Fitting a Helical Minibinder to a DUF3617 Family Protein

A surface made of nonpolar side chains mixed with polar ones poses a double problem: a binder must shield the former from water without stranding the latter away from hydrogen-bonding partners. The site considered here, spread over the strands and loops of a DUF3617 family protein from Alphaproteobacteria, presented such a mixture. The structures and binding effects described below were inferred by computation, not observed.

Target sequence: MIAKNFALGAARLAVLALAVAGAPCPAAADGLQPGYWKITSTPEVNGAPAPPQEKMRCMSPAETADLGQTFSPQANTINATCERVEHALTPDSLTWRLACTGQVTMEVAGAFKFETPQRYVAEVRTQMTIVGQTVSSRVTIEGERVGECP

Starting binder, 67 residues: NSEKLRKKLLEILKKLLSFLGIDDPEKKKKIEKAFRDTDDEETLKEIFTEYFAEIIVDFVFNGIRNQ

A model of the two together, with the target as the first chain:
């Protein structure tokens, strides 16, 4: 009884080198893409709604490279003594708190979520005492990239 | 009654602008005119709410310059 042997054909070693010319991931540091952004702010003051505001902003590569600075208030721009009492940046979020004293007492806190390279949401809360009155505000913010800067 | 409210709300907005270092004479003039032209307390509160919100939004996003 003869065992049947199958002839092995020559193996073609065609290694297809898949050169994926991947576009570089356009994510800036901390995840927002530079460009032309539509920013919609929806404010409430002492619980009363105010009309939404839309603003357009050209965000540069430098601004998207440092989201912690770009989305934080500058303490030296206020005519008061202000301290940054909280600042926490993660790859997809930013929280900060600024406390100011002087003739006006003010506390402002921001919370940002960088959802995609083309979208963020935020909430900014303000509580202040001015001329013996307490005023509170909340601004809900949506940023969306709409294209290249004009 | 509405005169006391007008004066108080306007003073609050002026103090806010000064505190934030906002030097915008056209905005200040518009606010003063809007308050002066209004006798209704509910409308005064609406005007206050809208300008206060505008000032806060500008402070948060456009940077408040020392001017």
């Amino acid at each position: 009884m003869i065992a049947k042997n199958f002839a092995l054909g020559a193996a073609r070693l065609a290694v297809l080198a898949l050169a994926v010319a991947g576009a570089p991931c356009p994510a800036a540091a901390d995840g927002l893409q530079p460009g032309y952004w539509k920013i919609t702010s929806t404010p409430e003051v002492n619980g009363a709604p105010a009309p939404p505001q839309e603003k357009m902003r050209c965000m540069s590569p430098a601004e998207t490279a440092d989201l912690g600075q770009t989305f934080s208030p500058q303490a030296n721009t206020i005519n008061a003594t202000c301290e940054r009492v909280e600042h926490a940046l993660t790859p997809d979020s930013l929280t900060w708190r600024l406390a100011c004293t002087g003739q006006v007492t003010m506390e402002v806190a921001g919370a940002f979520k960088f959802e995609t390279p083309q979208r963020y949401v935020a909430e900014v809360r303000t509580q202040m005492t001015i001329v013996g009155q307490t005023v509170s505000s909340r601004v809900t913010i949506e940023g969306e990239r709409v294209g290249e800067c004009p | 009654n509405s005169e006391k409210l007008r004066k108080k709300l306007l003073e609050i907005l002026k103090k806010l602008l000064s505190f934030l270092g906002i030097d915008d004479p056209e905005k200040k003039k518009k606010i003063e005119k809007a308050f002066r032209d209004t006798d209704d307390e509910e409308t005064l509160k609406e005007i206050f709410t809208e300008y206060f919100a505008e000032i806060i939004v500008d402070f948060v996003f456009n940077g408040i310059r020392n001017q």

At the outset, the binder's first helix lay against target Ile78, Asn79, Met106, Ile130 and Val131. Its third helix crossed target Pro43, Val45, Val135 and Val139, and binder Asp58 formed a salt bridge with target Lys55. Each design introduced mutations into the best binder so far, called the incumbent, and was compared with it.

Design 1. Within the binder, the change of Phe61 to Trp left the predicted affinity about the same. The phenyl ring had rested against target Phe71, Phe112 and Ile141, whereas the larger indole lay against Ile39, Lys55 and Arg57. One set of contacts apparently compensated for the other, and Phe61 was kept.

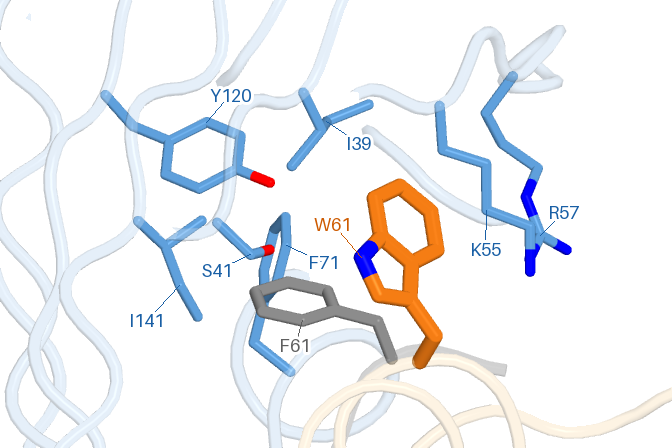
Phe61 to Trp near target Ile39, Lys55, Arg57, Phe71 and Ile141, with the old side chain gray, the new one orange and target residues blue. Here and below, any dashes link polar atoms that lie close in one sampled model; the discussion ignores those that don't recur across predictions.

Design 2. Upon mutation of Leu20 to Arg and Ala53 to Ser, the complex was predicted to form less readily. Arg20 lost the leucine's contact with target Met106 and found no stable partner. Ser53 exchanged packing against target Pro43 for a hydrogen bond to Ser137, and the binder shifted. Both mutations put polar groups at nonpolar contacts, so either could have been responsible. Neither was retained.

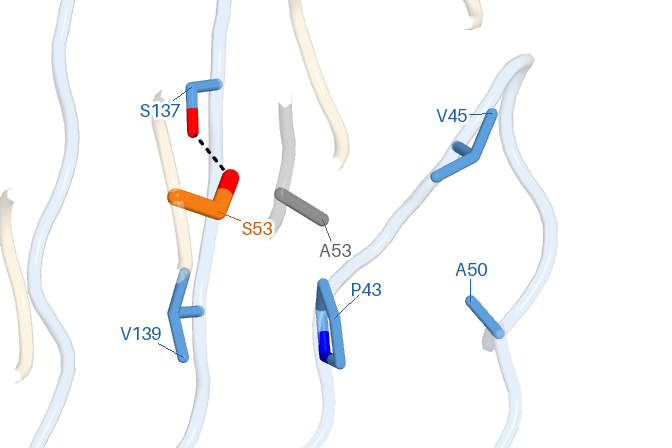
Ala53 to Ser, with target Pro43, Val45, Ser137 and Val139.

Design 3. As far as modelled binding went, Glu11 to Arg together with Leu20 to Glu was detrimental. Arg11 only grazed target Val131, and Glu20 left Met106 for marginal contact with Asn76 and Thr77. Binder Ser18 and Phe19 also lost their backbone hydrogen bonds to target Asn79, suggesting a loosened first helix. The incumbent stood.

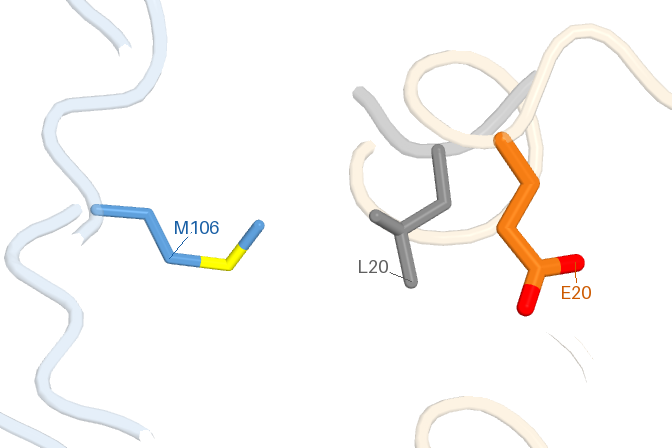
Leu20 to Glu, with target Met106.

Design 4. Following mutation of Phe48 to Val and Phe59 to Val, the target was expected to be bound far worse than by the incumbent. Phe48 had lightly brushed target Val45 and Val135, and Phe59 had leaned on Ile78. The variant could not be placed reliably on the target, so its contacts offered no explanation. Valine is short and a poor helix former, which may have mattered. Both mutations were discarded.

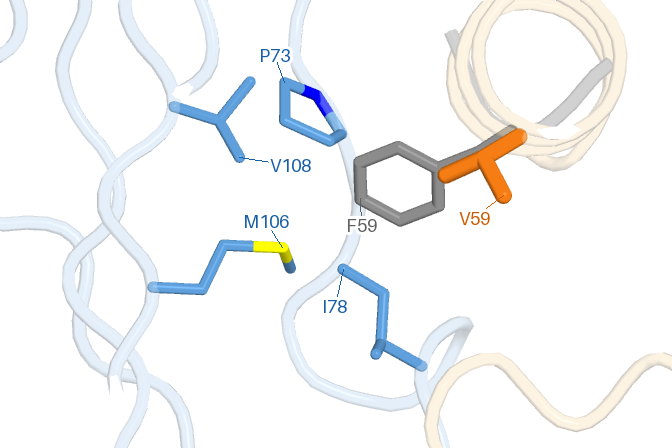
Phe59 to Val, with target Pro73, Ile78, Met106 and Val108.

Design 5. Changing Phe59 to Trp increased the predicted affinity. The indole kept the contact with target Ile78 and extended to Val108, probably covering nonpolar surface beyond the phenyl ring's reach. Elsewhere, binder Phe19 gained target Met128, while binder Leu20 lost target Met106. This design became the incumbent.

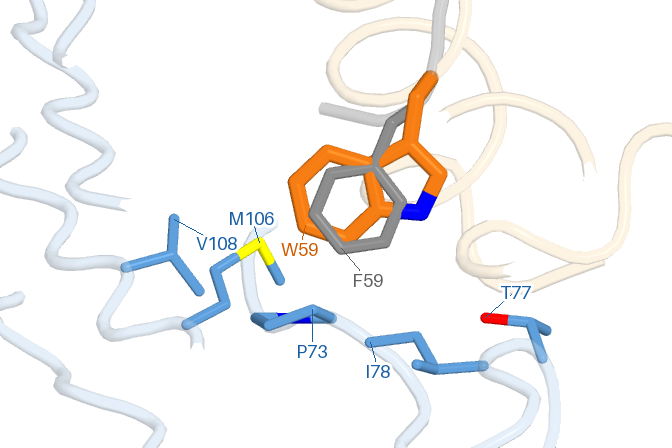
Phe59 to Trp, with target Pro73, Ile78, Met106 and Val108.

Design 6. With Ile64 mutated to Phe and Asn66 to Gly, the modelled complex formed more readily. Ile64, in the loop after the third helix, had touched target Phe71 and Trp96. Phe64 kept these aromatic neighbors, added Ser72, Pro73 and Val124, and made a backbone hydrogen bond to target Thr77. Gly66 gave up only a faint contact with target Gln74. The broader packing was the likelier cause, although glycine's flexibility may have helped. Both mutations were carried forward.

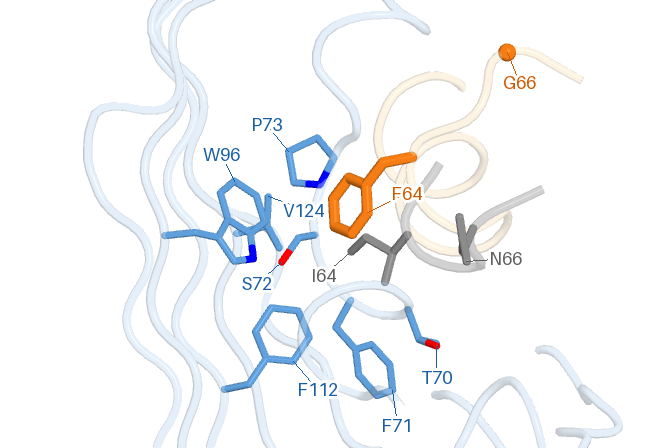
Ile64 to Phe and Asn66 to Gly, with target Phe71, Ser72, Pro73, Trp96 and Val124.

Design 7. For predicted binding, Ser18 to Asp was essentially neutral. Both residues made a backbone hydrogen bond to target Asn79, and such a bond can plausibly survive a change of side chain. Binder Trp59 lost contact with target Ile78 at no evident cost. Ser18 remained.

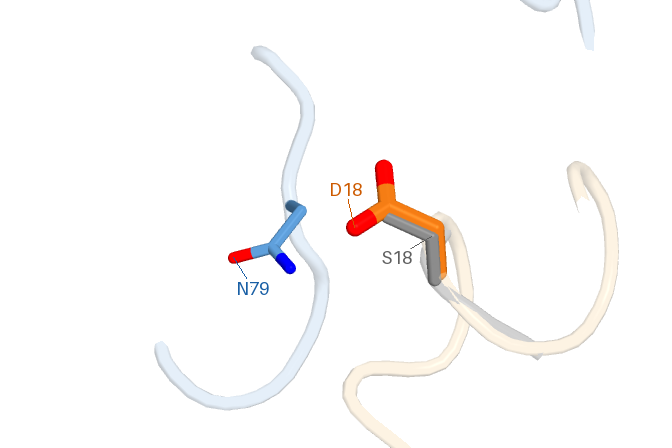
Ser18 to Asp, with target Asn79.

Design 8. After mutation of Ala53 to Asp, the target was expected to be bound far worse than by the incumbent. Aspartate still touched target Pro43, reached Val139 and hydrogen-bonded to Ser137, but the binder moved, and its Glu50 came away from target Pro51. A lone hydrogen bond probably could not repay the cost of removing a carboxylate from water among nonpolar groups. Ala53 was kept.

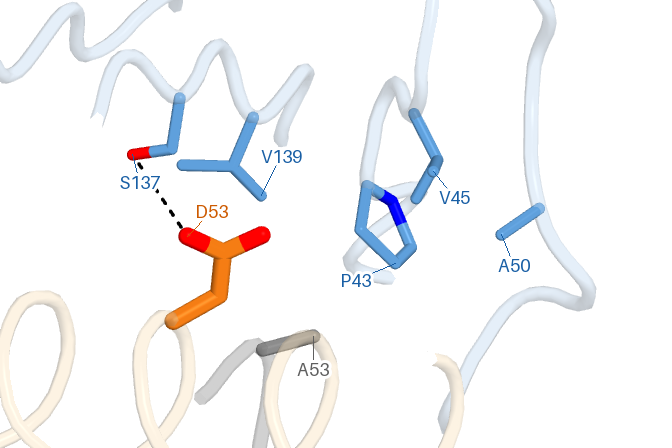
Ala53 to Asp, with target Pro43, Val45, Ser137 and Val139.

Design 9. Changing Leu20 to Met and Phe52 to Arg sharply decreased the predicted affinity. Position 20 merely skimmed target Thr77 before and after. Phe52 had covered target Val45, Met128 and Val135, whereas Arg52 lay along Val135, Ser136 and Ser137, hydrogen-bonding to the Ser136 backbone. The binder shifted, and its Glu11 and Ile12 left target Val131. Replacing the ring with a charge was the more plausible cause, though it was not tested alone. The pair was dropped.

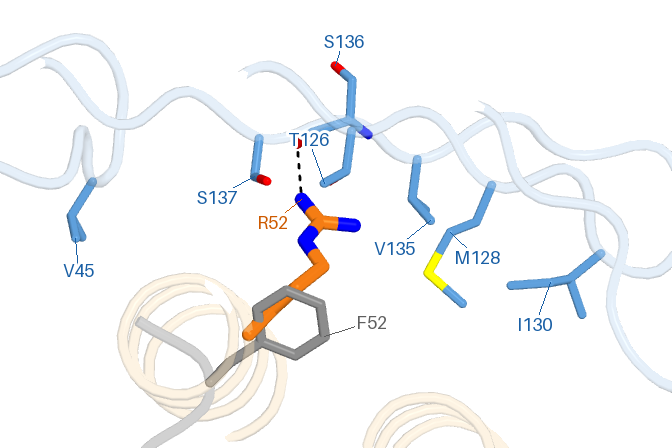
Phe52 to Arg, with target Val45, Met128, Val135, Ser136 and Ser137.

Design 10. Upon mutation of Lys15 to His and Val57 to Ile, the complex was predicted to form about as readily. His15 kept target Ile130 but traded Val131 for Val104. Ile57 met the same target residues as valine had, Ser41, Pro43, Gln53 and Val139, so its extra carbon apparently added little. The incumbent was unchanged.

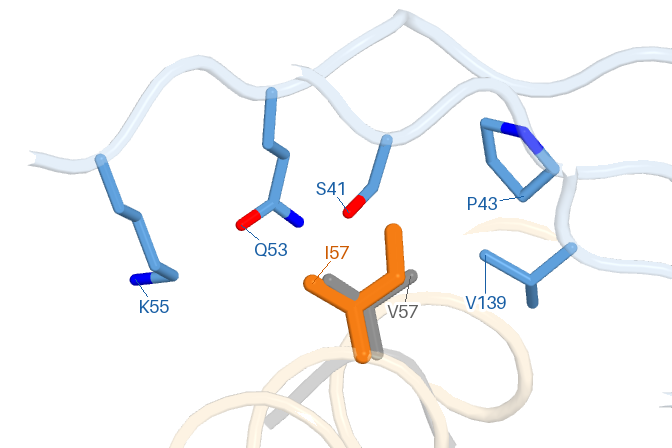
Val57 to Ile, with target Ser41, Pro43, Gln53 and Val139.

Design 11. In terms of computed binding, Thr49 to Ile made little difference. Isoleucine preserved the contact with target Val45 and added Ala48, in the adjoining loop. Threonine's methyl group may already have supplied the useful packing, and Thr49 stayed.

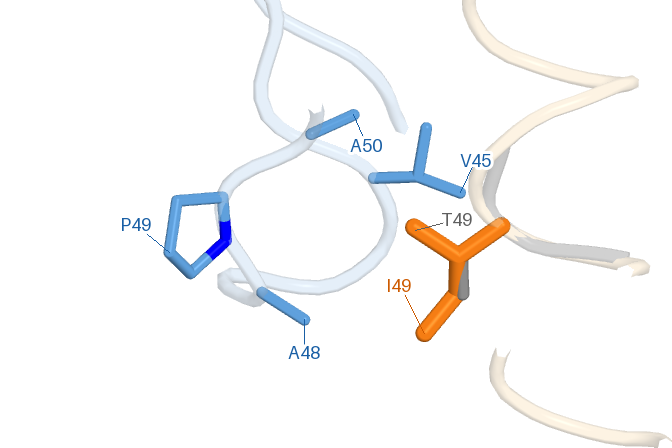
Thr49 to Ile, with target Val45 and Ala48.

Design 12. Following mutation of Phe19 to His and Val60 to Ile, the target was expected to be bound better than by the incumbent. His19 retained contact with target Ile78, Val104 and Met106, and the bond between its backbone and that of Asn79, but lost Ala80 and Cys100. Ile60 kept target Val124 and reached Val139. The longer aliphatic side chain may have filled a gap, but neither mutation was tested separately. This design became the incumbent.

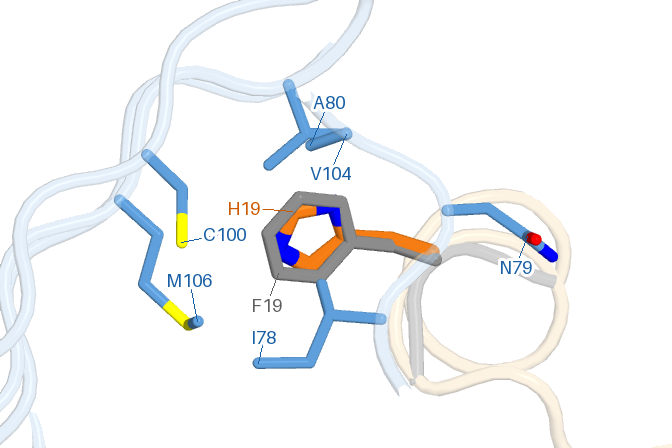
Phe19 to His, with target Ile78, Asn79, Ala80, Cys100, Val104 and Met106.

Design 13. Changing Val57 to Ala and Arg65 to Lys did not appreciably alter the predicted affinity. Ala57 withdrew from target Pro43 and Val139 and only brushed Ser41 and Gln53, while Lys65 settled against target Gln74, which arginine had scarcely reached. Either the valine's packing mattered little or the lysine offset its loss. Neither mutation was adopted.

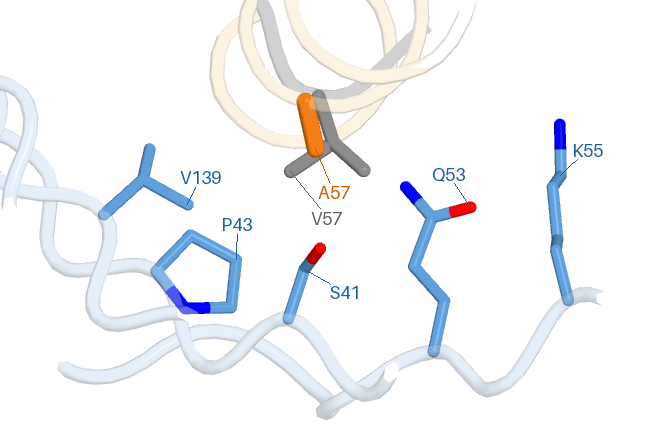
Val57 to Ala, with target Ser41, Pro43, Gln53 and Val139.

Design 14. With Ala53 mutated to Leu and Glu54 to Ile, the complex was predicted to form far less readily. Ala53 had sat against target Pro43, and Glu54 had hardly touched target Gln53. No trustworthy arrangement emerged for the variant, so the cause was uncertain. Crowding was a reasonable inference, since designs carrying serine or aspartate at binder position 53 had also fared worse. The incumbent stood.

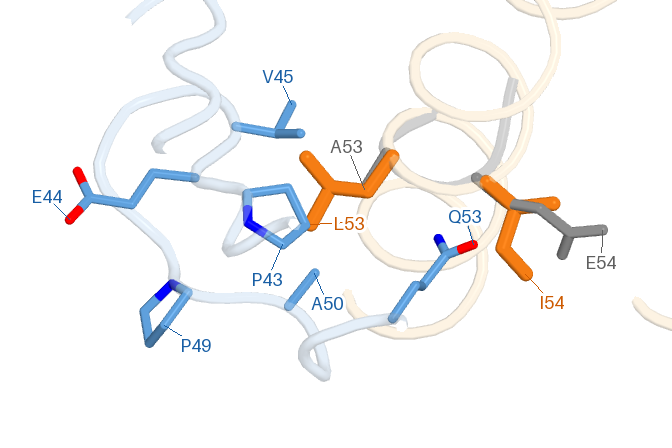
Ala53 to Leu and Glu54 to Ile, laid onto the incumbent's pose, with target Pro43, Val45 and Gln53.

Design 15. As far as modelled binding went, Glu11 to His was about neutral. Both side chains rested on target Val131, suggesting that this contact did not need a negative charge. Binder Lys15 slipped off the same valine without a clear penalty. Glu11 was kept.

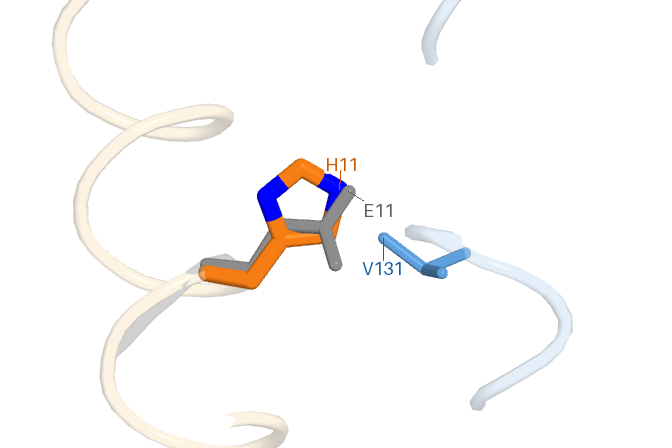
Glu11 to His, with target Val131.

Design 16. After mutation of His19 to Val and Trp59 to Val, the target was expected to be bound worse than by the incumbent. Val19 kept target Val104 and the backbone bond to Asn79 but lost Ile78 and Met106. Val59 lost target Val108 and made no lasting contact. Valine was probably too short to replace one or both rings, and the mutations were rejected.

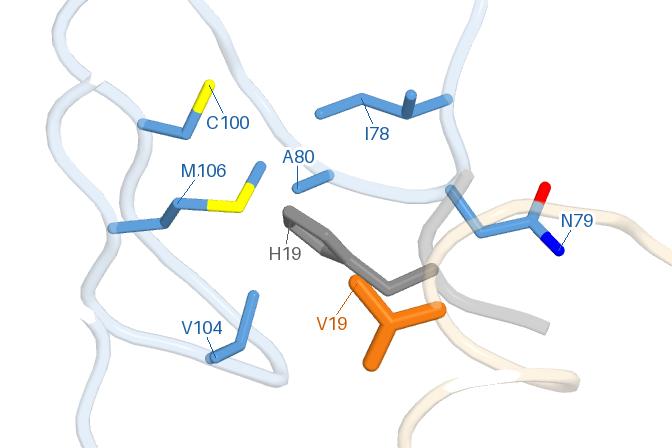
His19 to Val, with target Ile78, Asn79, Val104 and Met106.

Design 17. Changing Phe48 to Ala and Glu50 to Val greatly decreased the predicted affinity. Ala48 lost the ring's contact with target Val135, and Val50 left target Pro51, barely reaching Val45. The binder shifted, its first helix losing contacts with target Val131 and Gln133. Phe48 may have helped to position the helices, although Glu50 could also have mattered. Neither mutation was kept.

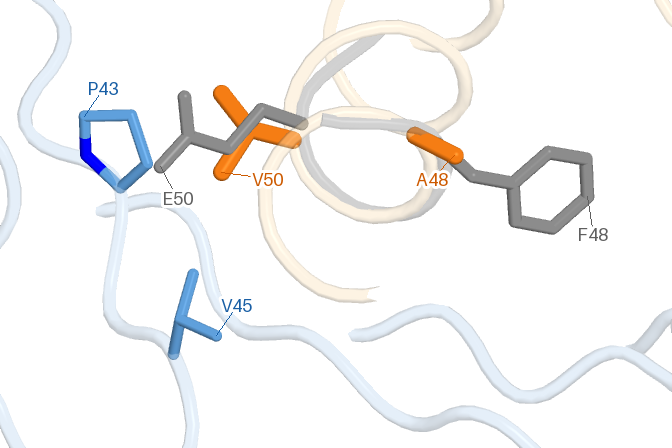
Phe48 to Ala and Glu50 to Val, with the old binder laid onto the new pose beside target Pro43 and Val45.

The best binder was therefore design 12, which carried Phe19 to His, Phe59 to Trp, Val60 to Ile, Ile64 to Phe and Asn66 to Gly. It was predicted to bind far better than the starting binder, and its interface was modelled with confidence.

Final binder: NSEKLRKKLLEILKKLLSHLGIDDPEKKKKIEKAFRDTDDEETLKEIFTEYFAEIIVDWIFNGFRGQ

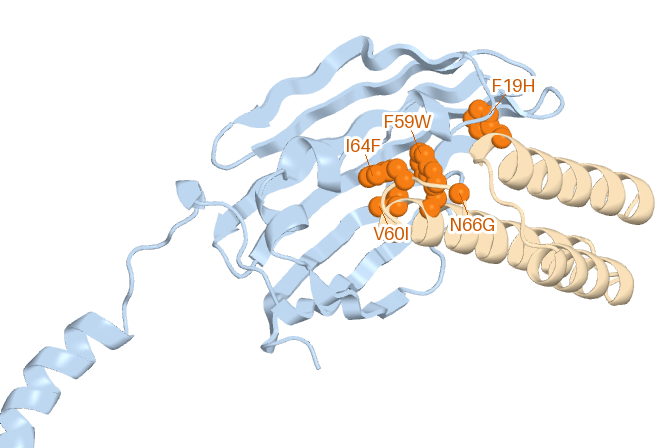
The final complex, with the target pale blue, the binder pale orange and side chains that differ from the start as orange spheres.

The predictions favored aromatic side chains over the target's nonpolar patches: binder Trp59 against target Val108, Phe64 beside target Phe71 and Trp96, and Phe48 and Phe52 at target Val135. They also favored Ile60 against target Val124 and Val139, together with His19, a ring near target Ile78 and Met106 whose backbone bonded to Asn79. Of these, only Trp59 was tested in isolation. Binder Ile12, Asp58 and Phe61 completed the interface at target Ile130, Lys55 and Ile39, respectively. Binder positions 11, 15, 18, 49, 57, 61 and 65 tolerated the substitutions tried.

The predictions also favored a small, nonpolar alanine at binder position 53, facing target Pro43. They argued against charge or bulk there and, on the evidence of paired mutations, against arginine at 52 or shrinking the rings at 19, 48 and 59. In these models, a new hydrogen bond to target Ser136 or Ser137 did not compensate for disturbed nonpolar packing.